Side-chain replacements in an antibody Fv against a DUF2508 protein

The target is a DUF2508 domain-containing protein from Bacillota. Its site is a mostly helical surface where aromatic and aliphatic side chains lie among charged ones. All structures and binding effects described here are predicted by computation, and none has been measured.

Target sequence: MPKTAAREQHVNASDLSPEQQKLLRDVLKAREEWRAAHSYFNNASDPALVDHAILLLEAAERKYMFLLKEAKAQGLTVDAF

Starting Fv: VH: QVQLQESGPGLVAPSQSLSITCTVSGFSLTDYIVNWVRQPPGKGLEWLGMIAGSGYTAYNSALKSRLSISKDNSKSQVFLKMNSLHTDDTARYYCARSDLMNFVYWGQGTTVTVSS VL: DIVLTQSPASLSASVGETVTITCRASGNIDDKLAWYQQKQGKSPQLLVYYADELEDGVPSRFSGSGSGTQYSLKINSLQPDDFGSYYCQHATIRQSTFGGGTKLEIK

The two are predicted to dock like this:
């Protein structure tokens, strides 16, 4: 698990656009989906389920990292809230 | 507080088997992956394998035939066994917990010397 | 299996300098690359994950970059505490490979 978030410095974040607010929510949701996929893998004992869980985990990781990079490109900070 | 601690035999003869125990605290072995990593003196890190919460294991392909990882969830212990030791297996052996895919928490390691 | 080649194997630099360490993968690893610092006599510590994400508590003078097969760790304004060895790692959930390491000595 990522550790408890420390507040990070905001960059001109007093008035985020509706699109930026949605992007941040999508990043956080994707992070939770990634954690859930990791937990699913960690609890999978059937070999067939393990291979499935790995595919889901890789998909969730790519989605989260894609969204995180989009947020960073706009100067947004995921751990600030 | 997450902690991992390795304990091992110190000195082992070639051709024998190595057994190392990783005792963990601050988390449940059913919830996290534990990895084994070794480091020969003056050399780099080498991943050996992992055990997941369910007991699923995976190993370094080059060493797979000699390695076995197991655990006892109720004792909070993970075990590494390596057969047919060579002097090249002399190293400091670490256990480390994955947070997602990265090794955030490490034990301090235990030195194993394989020597006649 | 992926092979990681780090360069340089060792380097010396003064406090206040900026250094860059590189890690080349034998095939595309899709940003699944981490960097660890190991101070002499200590266990490794995670610095960077997923190529450019800084681990909590790591000073911002550390930064990672790269994609595909080419990755770098940059250390700005070296401090005395930064000496030691640095390792890149390619990790998936059930497979991991480390680079050969870079020893950083502070002049």

Binder residues are marked VH or VL and numbered sequentially along each chain, not by an antibody scheme. Residues without a chain label belong to the target. Each design is made from, and compared with, the best one so far, called the template.

1. What happens on changing VL aspartate 30 to glutamate? In CDR-L1, the aspartate forms a salt bridge with Arg62. Result: Predicted stability stays about the same, and the template is kept. Glutamate makes the same bridge, so either length of acid seems able to reach the flexible arginine.

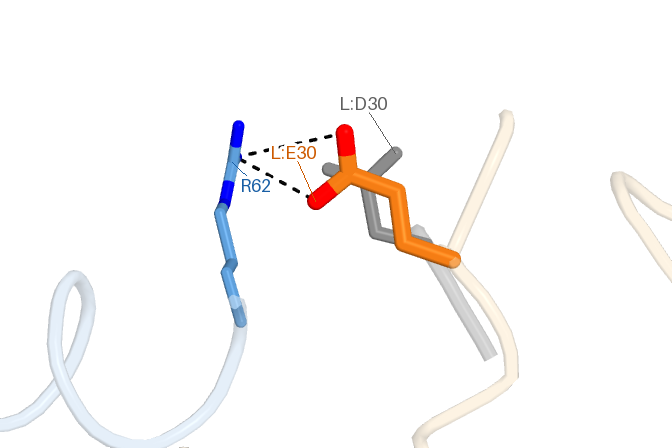
VL aspartate 30 to glutamate beside Arg62, with the old side chain gray, the new one orange and the target's residues blue. Here and below, any dashes link polar atoms that lie close in one sampled model; the text counts only contacts that most of the models share.

2. How does the complex respond to changing VH methionine 101 to tryptophan? This CDR-H3 methionine rests against Leu57 and Glu61. Result: The replacement is predicted to be neutral and is not adopted. Tryptophan lies against Glu58 and Glu61 and hydrogen-bonds to the latter, which may just offset the lost Leu57 contact.

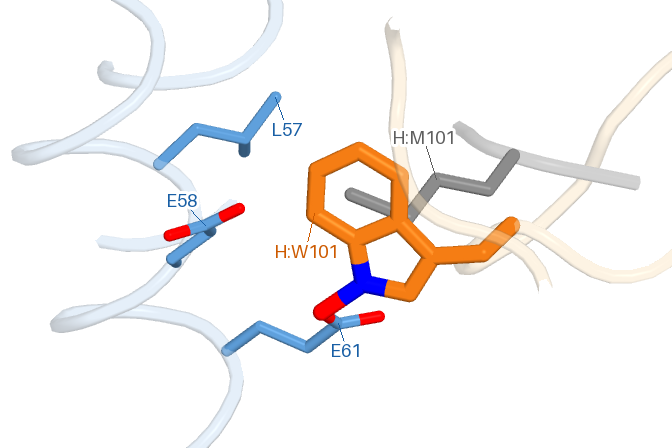
VH methionine 101 to tryptophan, with Leu57, Glu58 and Glu61.

3. What follows from changing VH tyrosine 32 to phenylalanine, VH tyrosine 56 to tryptophan and VL lysine 32 to glutamine? The first (CDR-H1) grazes Met1 and Asn42, the second (CDR-H2) contacts Val50, and the third (CDR-L1) forms a salt bridge with Glu58. Result: Little changes in predicted stability, so the template stands. VH Trp56 covers Phe41, Val50 and Ile54, while VH Phe32 only brushes His38 and Asn42, and VL Gln32 hardly reaches Glu58 and Glu61. Added packing may balance the lost bridge.

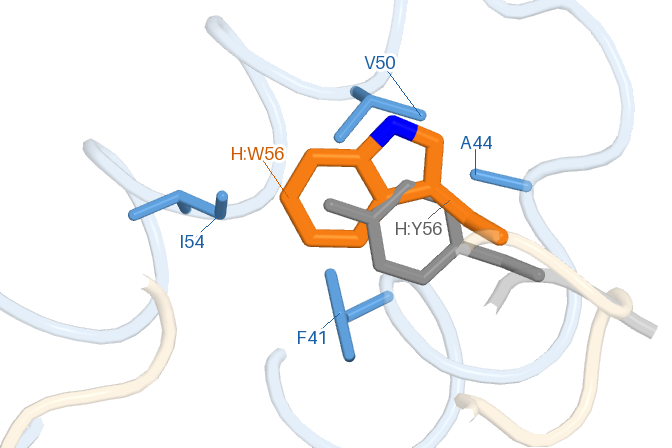
VH tyrosine 56 to tryptophan, with Phe41, Ala44, Val50 and Ile54.

4. What does changing VL arginine 94 to serine do? From CDR-L3, the arginine pairs with Asp51 and leans on Ile54. Result: The complex is predicted to be about as stable as before, and the arginine stays. Serine only skims Ile54, while VL Glu53 gains a salt bridge to Lys69. Either the Asp51 bridge is worth little or the new one compensates.

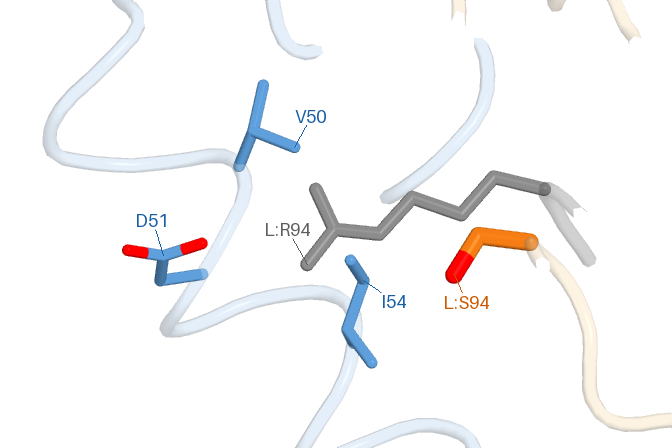
VL arginine 94 to serine, with Val50, Asp51 and Ile54.

5. What comes of changing VH methionine 50 to phenylalanine, VL aspartate 30 to glutamine and VL aspartate 56 to tyrosine? In that order, the old residues contact Phe41 from CDR-H2, pair with Arg62, and touch Lys3 from CDR-L2. Result: No appreciable shift in stability is predicted, and none is carried forward. VH Phe50 still meets Phe41, VL Gln30 hydrogen-bonds to Arg62, and VL Tyr56 grazes Thr4 and Ala5. Similar contacts probably stand in for most of the old ones.

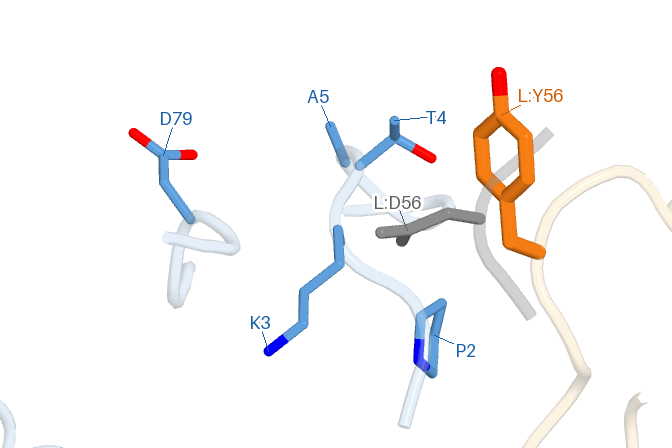
VL aspartate 56 to tyrosine, with Pro2, Lys3, Thr4, Ala5 and Asp79.

6. What is the effect of changing VH serine 54 to isoleucine, VL lysine 32 to asparagine and VL arginine 94 to leucine? The CDR-H2 serine shares a backbone hydrogen bond with Asn42, bonds to the Ala44 backbone, and nestles against Asn43 and Ser45. The lysine pairs with Glu58, and the arginine pairs with Asp51 and touches Ile54. Result: The set is predicted to destabilize the complex greatly and is dropped. The Fv cannot be placed reliably, so its new contacts are unknown. Designs 3 and 4 each gave up one of these salt bridges with no net cost, which casts suspicion on a bulky isoleucine in a close polar fit. Losing both bridges, or the particular VL side chains introduced, could also be responsible.

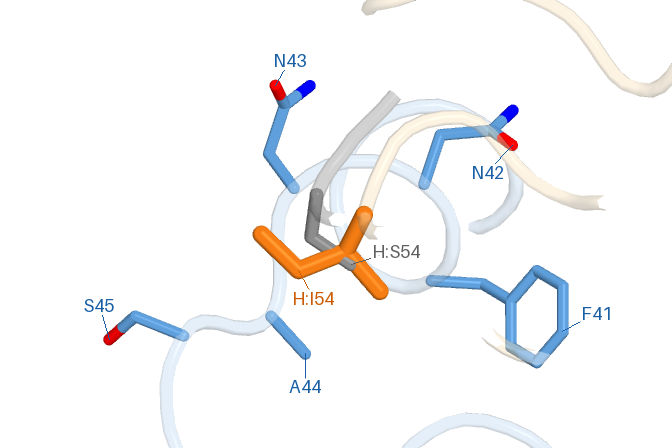
VH serine 54 to isoleucine, with the target stretch from Phe41 to Ser45.

7. How does changing VL tyrosine 50 to histidine play out? This CDR-L2 ring lies against Glu61 and Met65. Result: It is predicted neither to stabilize nor to destabilize the complex, and the tyrosine is retained. Histidine contacts Met65 and Lys69, with a backbone hydrogen bond to the lysine, which also gains a bridge to VL Glu53. Trading Glu61 for Lys69 appears to be an even exchange.

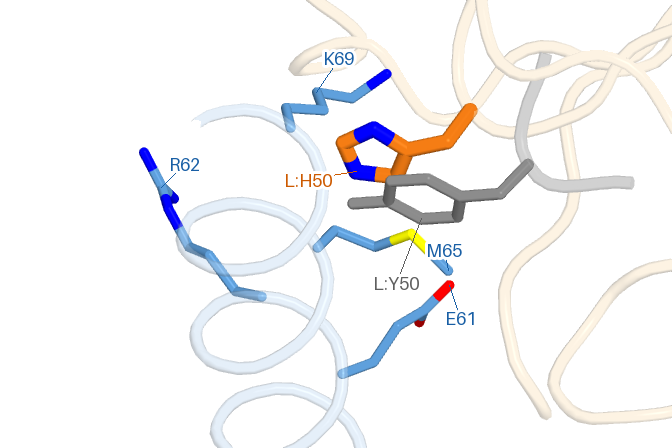
VL tyrosine 50 to histidine, with Glu61, Arg62, Met65 and Lys69.

8. What happens on changing VL aspartate 56 to glutamate? The aspartate touches Lys3, near the target's N-terminus. Result: Computed stability holds level, leaving the template as it is. Glutamate finds no lasting partner, suggesting that the Lys3 contact contributes little.

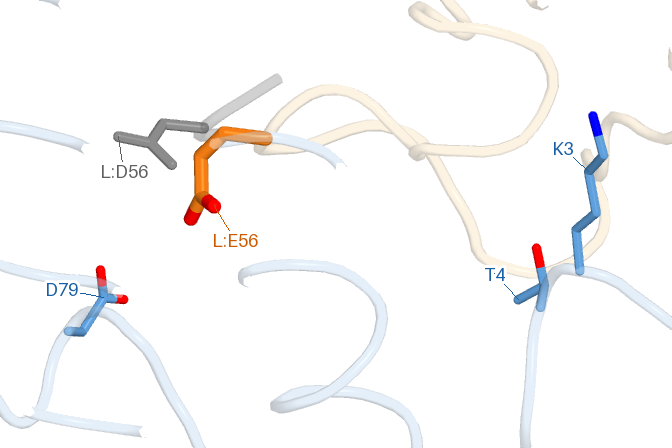
VL aspartate 56 to glutamate, with Lys3, Thr4 and Asp79.

9. What does changing VL lysine 32 to phenylalanine do? The lysine forms a salt bridge with Glu58. Result: The design is predicted to be about as stable as the template and does not replace it. The ring lies along Glu58, Glu61 and Arg62, and VH Tyr32 gains contact with His38. Packing against the carbon stems of charged side chains may substitute for the ion pair.

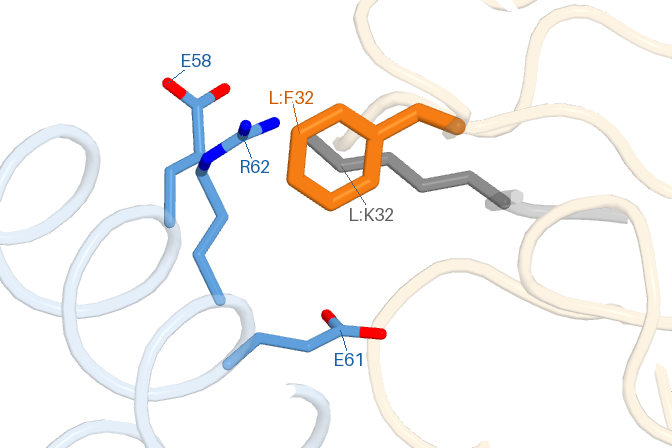
VL lysine 32 to phenylalanine, with Glu58, Glu61 and Arg62.

10. How does the complex respond to changing VH aspartate 31 to serine? This CDR-H1 residue makes a backbone hydrogen bond to Asn42. Result: Serine is predicted to stabilize the complex, and this design becomes the template. The bond persists, while VH Tyr32 settles against His38 and VH Leu100 against Glu61. A small, uncharged side chain may cost less to withdraw from water and let its neighbours sit closer.

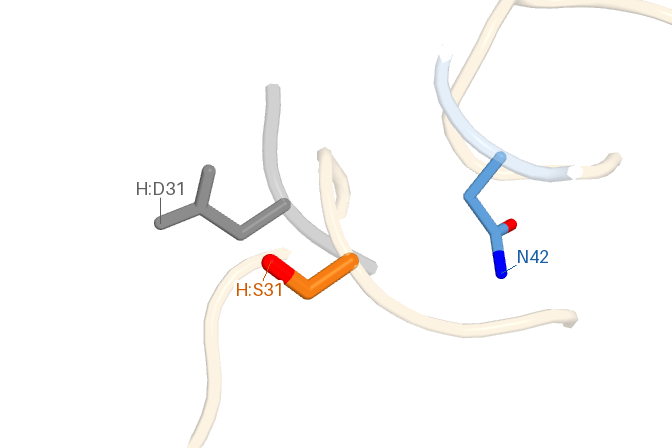
VH aspartate 31 to serine, with Asn42.

11. What follows from changing VL glutamate 53 to methionine? In the template, this CDR-L2 glutamate contacts Met65 and Lys69 and forms a salt bridge with Lys72. Result: The replacement is predicted to stabilize the complex and is carried forward. Methionine fits against Leu68, Lys69 and Lys72. VH Leu100 now reaches Met65, VL Asp31 pairs with Lys69, and VL Asp52 makes a backbone hydrogen bond to Lys72, although VL Tyr50 leaves Glu61. A flexible nonpolar chain probably suits the leucine and the lysine stems, while nearby acids supply the countercharge.

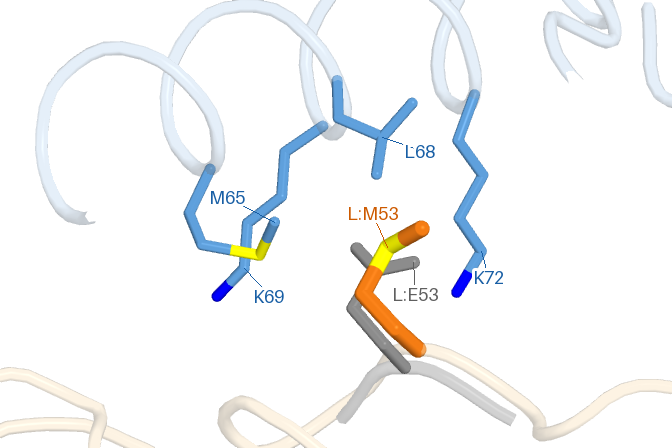
VL glutamate 53 to methionine, with Met65, Leu68, Lys69 and Lys72.

12. What is the effect of changing VL isoleucine 93 to leucine? The CDR-L3 isoleucine sits on a hydrophobic patch of Phe41, Ile54 and Leu57. Result: Leucine is predicted to destabilize the complex, so the isoleucine remains. The new side chain touches the same residues, but VH Tyr56 loses a contact it has with Phe41 in the template. Since the two are isomers, branching and fit are the likely cause.

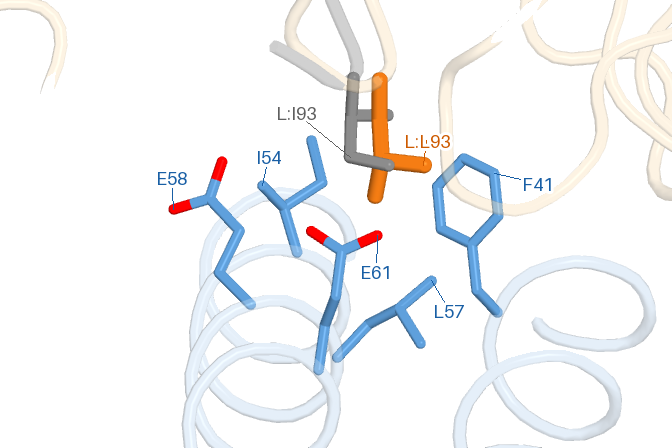
VL isoleucine 93 to leucine, with Phe41, Ile54, Leu57, Glu58 and Glu61.

13. What comes of changing VH asparagine 102 to serine? This CDR-H3 residue has no persistent contact with the target. Result: Predicted stability is essentially unchanged, and the template is kept. Serine does not engage the target either. VH Tyr56 again loses Phe41, so that loss alone is unlikely to explain design 12.

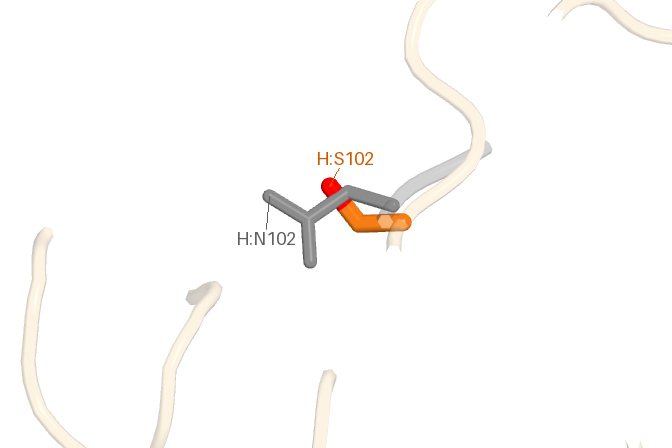
VH asparagine 102 to serine, with no target residue near enough to be drawn.

14. What happens on changing VH glycine 55 to aspartate, VL methionine 53 to glutamate and VL glutamate 55 to alanine? The methionine contacts Leu68, Lys69 and Lys72, while the glycine (CDR-H2) and glutamate (CDR-L2) have no regular target partner. Result: Together they are predicted to destabilize the complex and are discarded. VL Glu53 touches Lys69 and pairs with Lys72 but misses Leu68, and the other two new residues stay unengaged. VL Asp52 loses its bond to Lys72, VL Tyr50 trades Lys69 packing for a hydrogen bond to Glu61, and VL Asp30 gains packing with Arg62. Undoing design 11 is a plausible cause, though the other replacements may contribute.

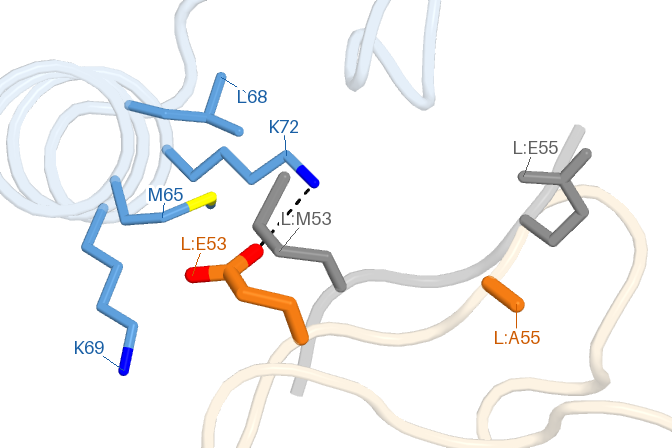
VL methionine 53 to glutamate and VL glutamate 55 to alanine, with Met65, Leu68, Lys69 and Lys72.

15. How does the complex respond to changing VH tyrosine 32 to arginine, VL aspartate 52 to leucine and VL arginine 94 to phenylalanine? The tyrosine rests on His38, the CDR-L2 aspartate pairs with Lys69 and has a backbone bond to Lys72, and the arginine engages Asp51 and Ile54. Result: A large destabilization is predicted, and the template stands. VH Arg32 merely brushes Asn42. VL Leu52 contacts both lysines and keeps the backbone bond, and VL Phe94 keeps Ile54, but both salt bridges vanish, as does the backbone bond between VL Tyr50 and Lys69. These losses may add up, and no single replacement can be blamed.

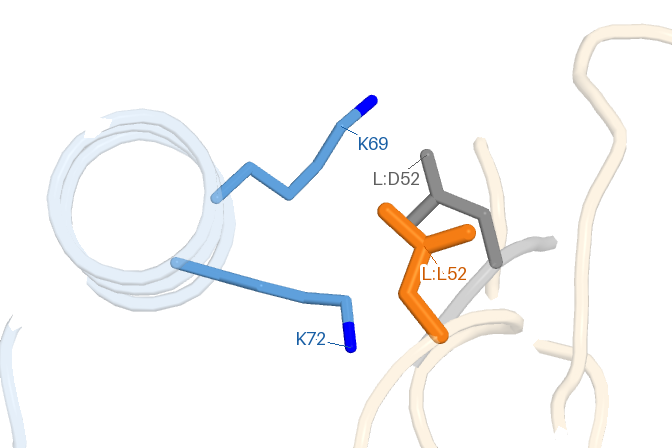
VL aspartate 52 to leucine, with Lys69 and Lys72.

16. What does changing VH serine 31 to aspartate do? The serine holds the backbone hydrogen bond to Asn42. Result: Restoring aspartate is predicted to destabilize the complex, so serine stays. The Asn42 bond survives, while VL Asp52 loses its bond to Lys72. The local contacts do not explain the outcome, but its agreement with design 10 suggests that the carboxylate carries a cost here.

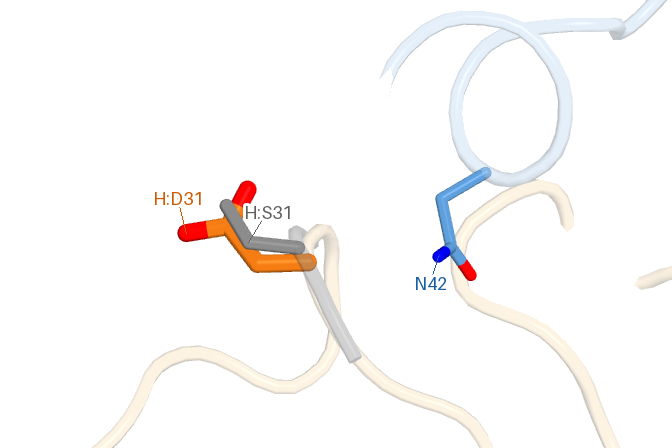
VH serine 31 to aspartate, with Asn42.

17. What follows from changing VH aspartate 99 to tyrosine, VH asparagine 102 to serine and VL glutamate 55 to tyrosine? The first two lie in CDR-H3 and the third in CDR-L2, and none touches the target consistently. Result: The combination is predicted to stabilize the complex and becomes the template. VH Tyr99 lies against Trp34, His38 and the C-terminal Phe81. VL Tyr55, VH Leu100, VH Val104 and the framework residue VL Tyr49 also close around Phe81. VH Ser102 makes no lasting contact and was neutral alone, so the new aromatic cluster is the likely source of the gain, although neither tyrosine is tested separately.

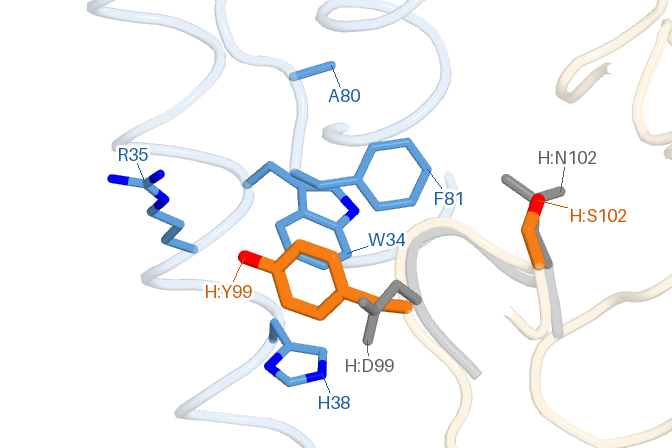
VH aspartate 99 to tyrosine and VH asparagine 102 to serine, with Trp34, Arg35, His38, Ala80 and Phe81.

Design 17 is the best overall, with a complex predicted to be far more stable than the starting one. It carries VH Ser31, VH Tyr99, VH Ser102, VL Met53 and VL Tyr55.

Final Fv: VH: QVQLQESGPGLVAPSQSLSITCTVSGFSLTSYIVNWVRQPPGKGLEWLGMIAGSGYTAYNSALKSRLSISKDNSKSQVFLKMNSLHTDDTARYYCARSYLMSFVYWGQGTTVTVSS VL: DIVLTQSPASLSASVGETVTITCRASGNIDDKLAWYQQKQGKSPQLLVYYADMLYDGVPSRFSGSGSGTQYSLKINSLQPDDFGSYYCQHATIRQSTFGGGTKLEIK

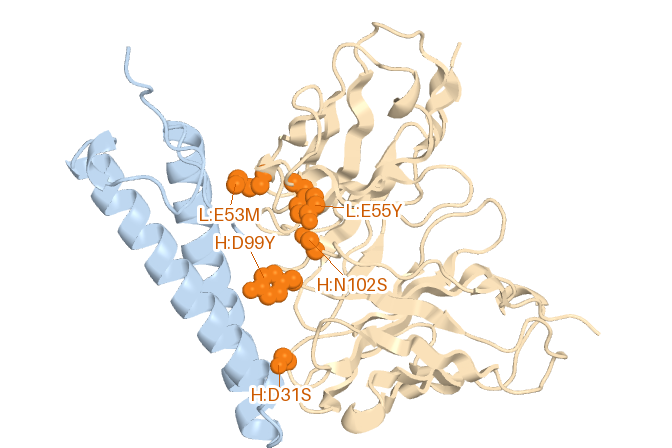
The final complex, with the target pale blue, the binder pale orange and side chains that differ from the start as orange spheres.

The predictions favor a binder that covers this target's nonpolar patches. That means tyrosines at VH 99 and VL 55, taken together, joining VH Leu100 around Trp34 and Phe81; methionine at VL 53 against Leu68; and isoleucine at VL 93 on Phe41, Ile54 and Leu57. Around Asn42 they favor serine at VH 31, and the best design keeps the small VH Gly53 and VH Ser54 with their hydrogen bonds. It also keeps acids at VL 31 and VL 52 facing Lys69. VL 30, VL 32, VL 50, VL 56 and VH 101 each accept an alternative with little predicted effect.

The predictions argue against aspartate at VH 31, glutamate at VL 53 and leucine at VL 93. On the weaker evidence of combined replacements, they also suggest caution with bulk at VH 54, arginine at VH 32, and large hydrophobic side chains in place of the charges at VL 52 and VL 94.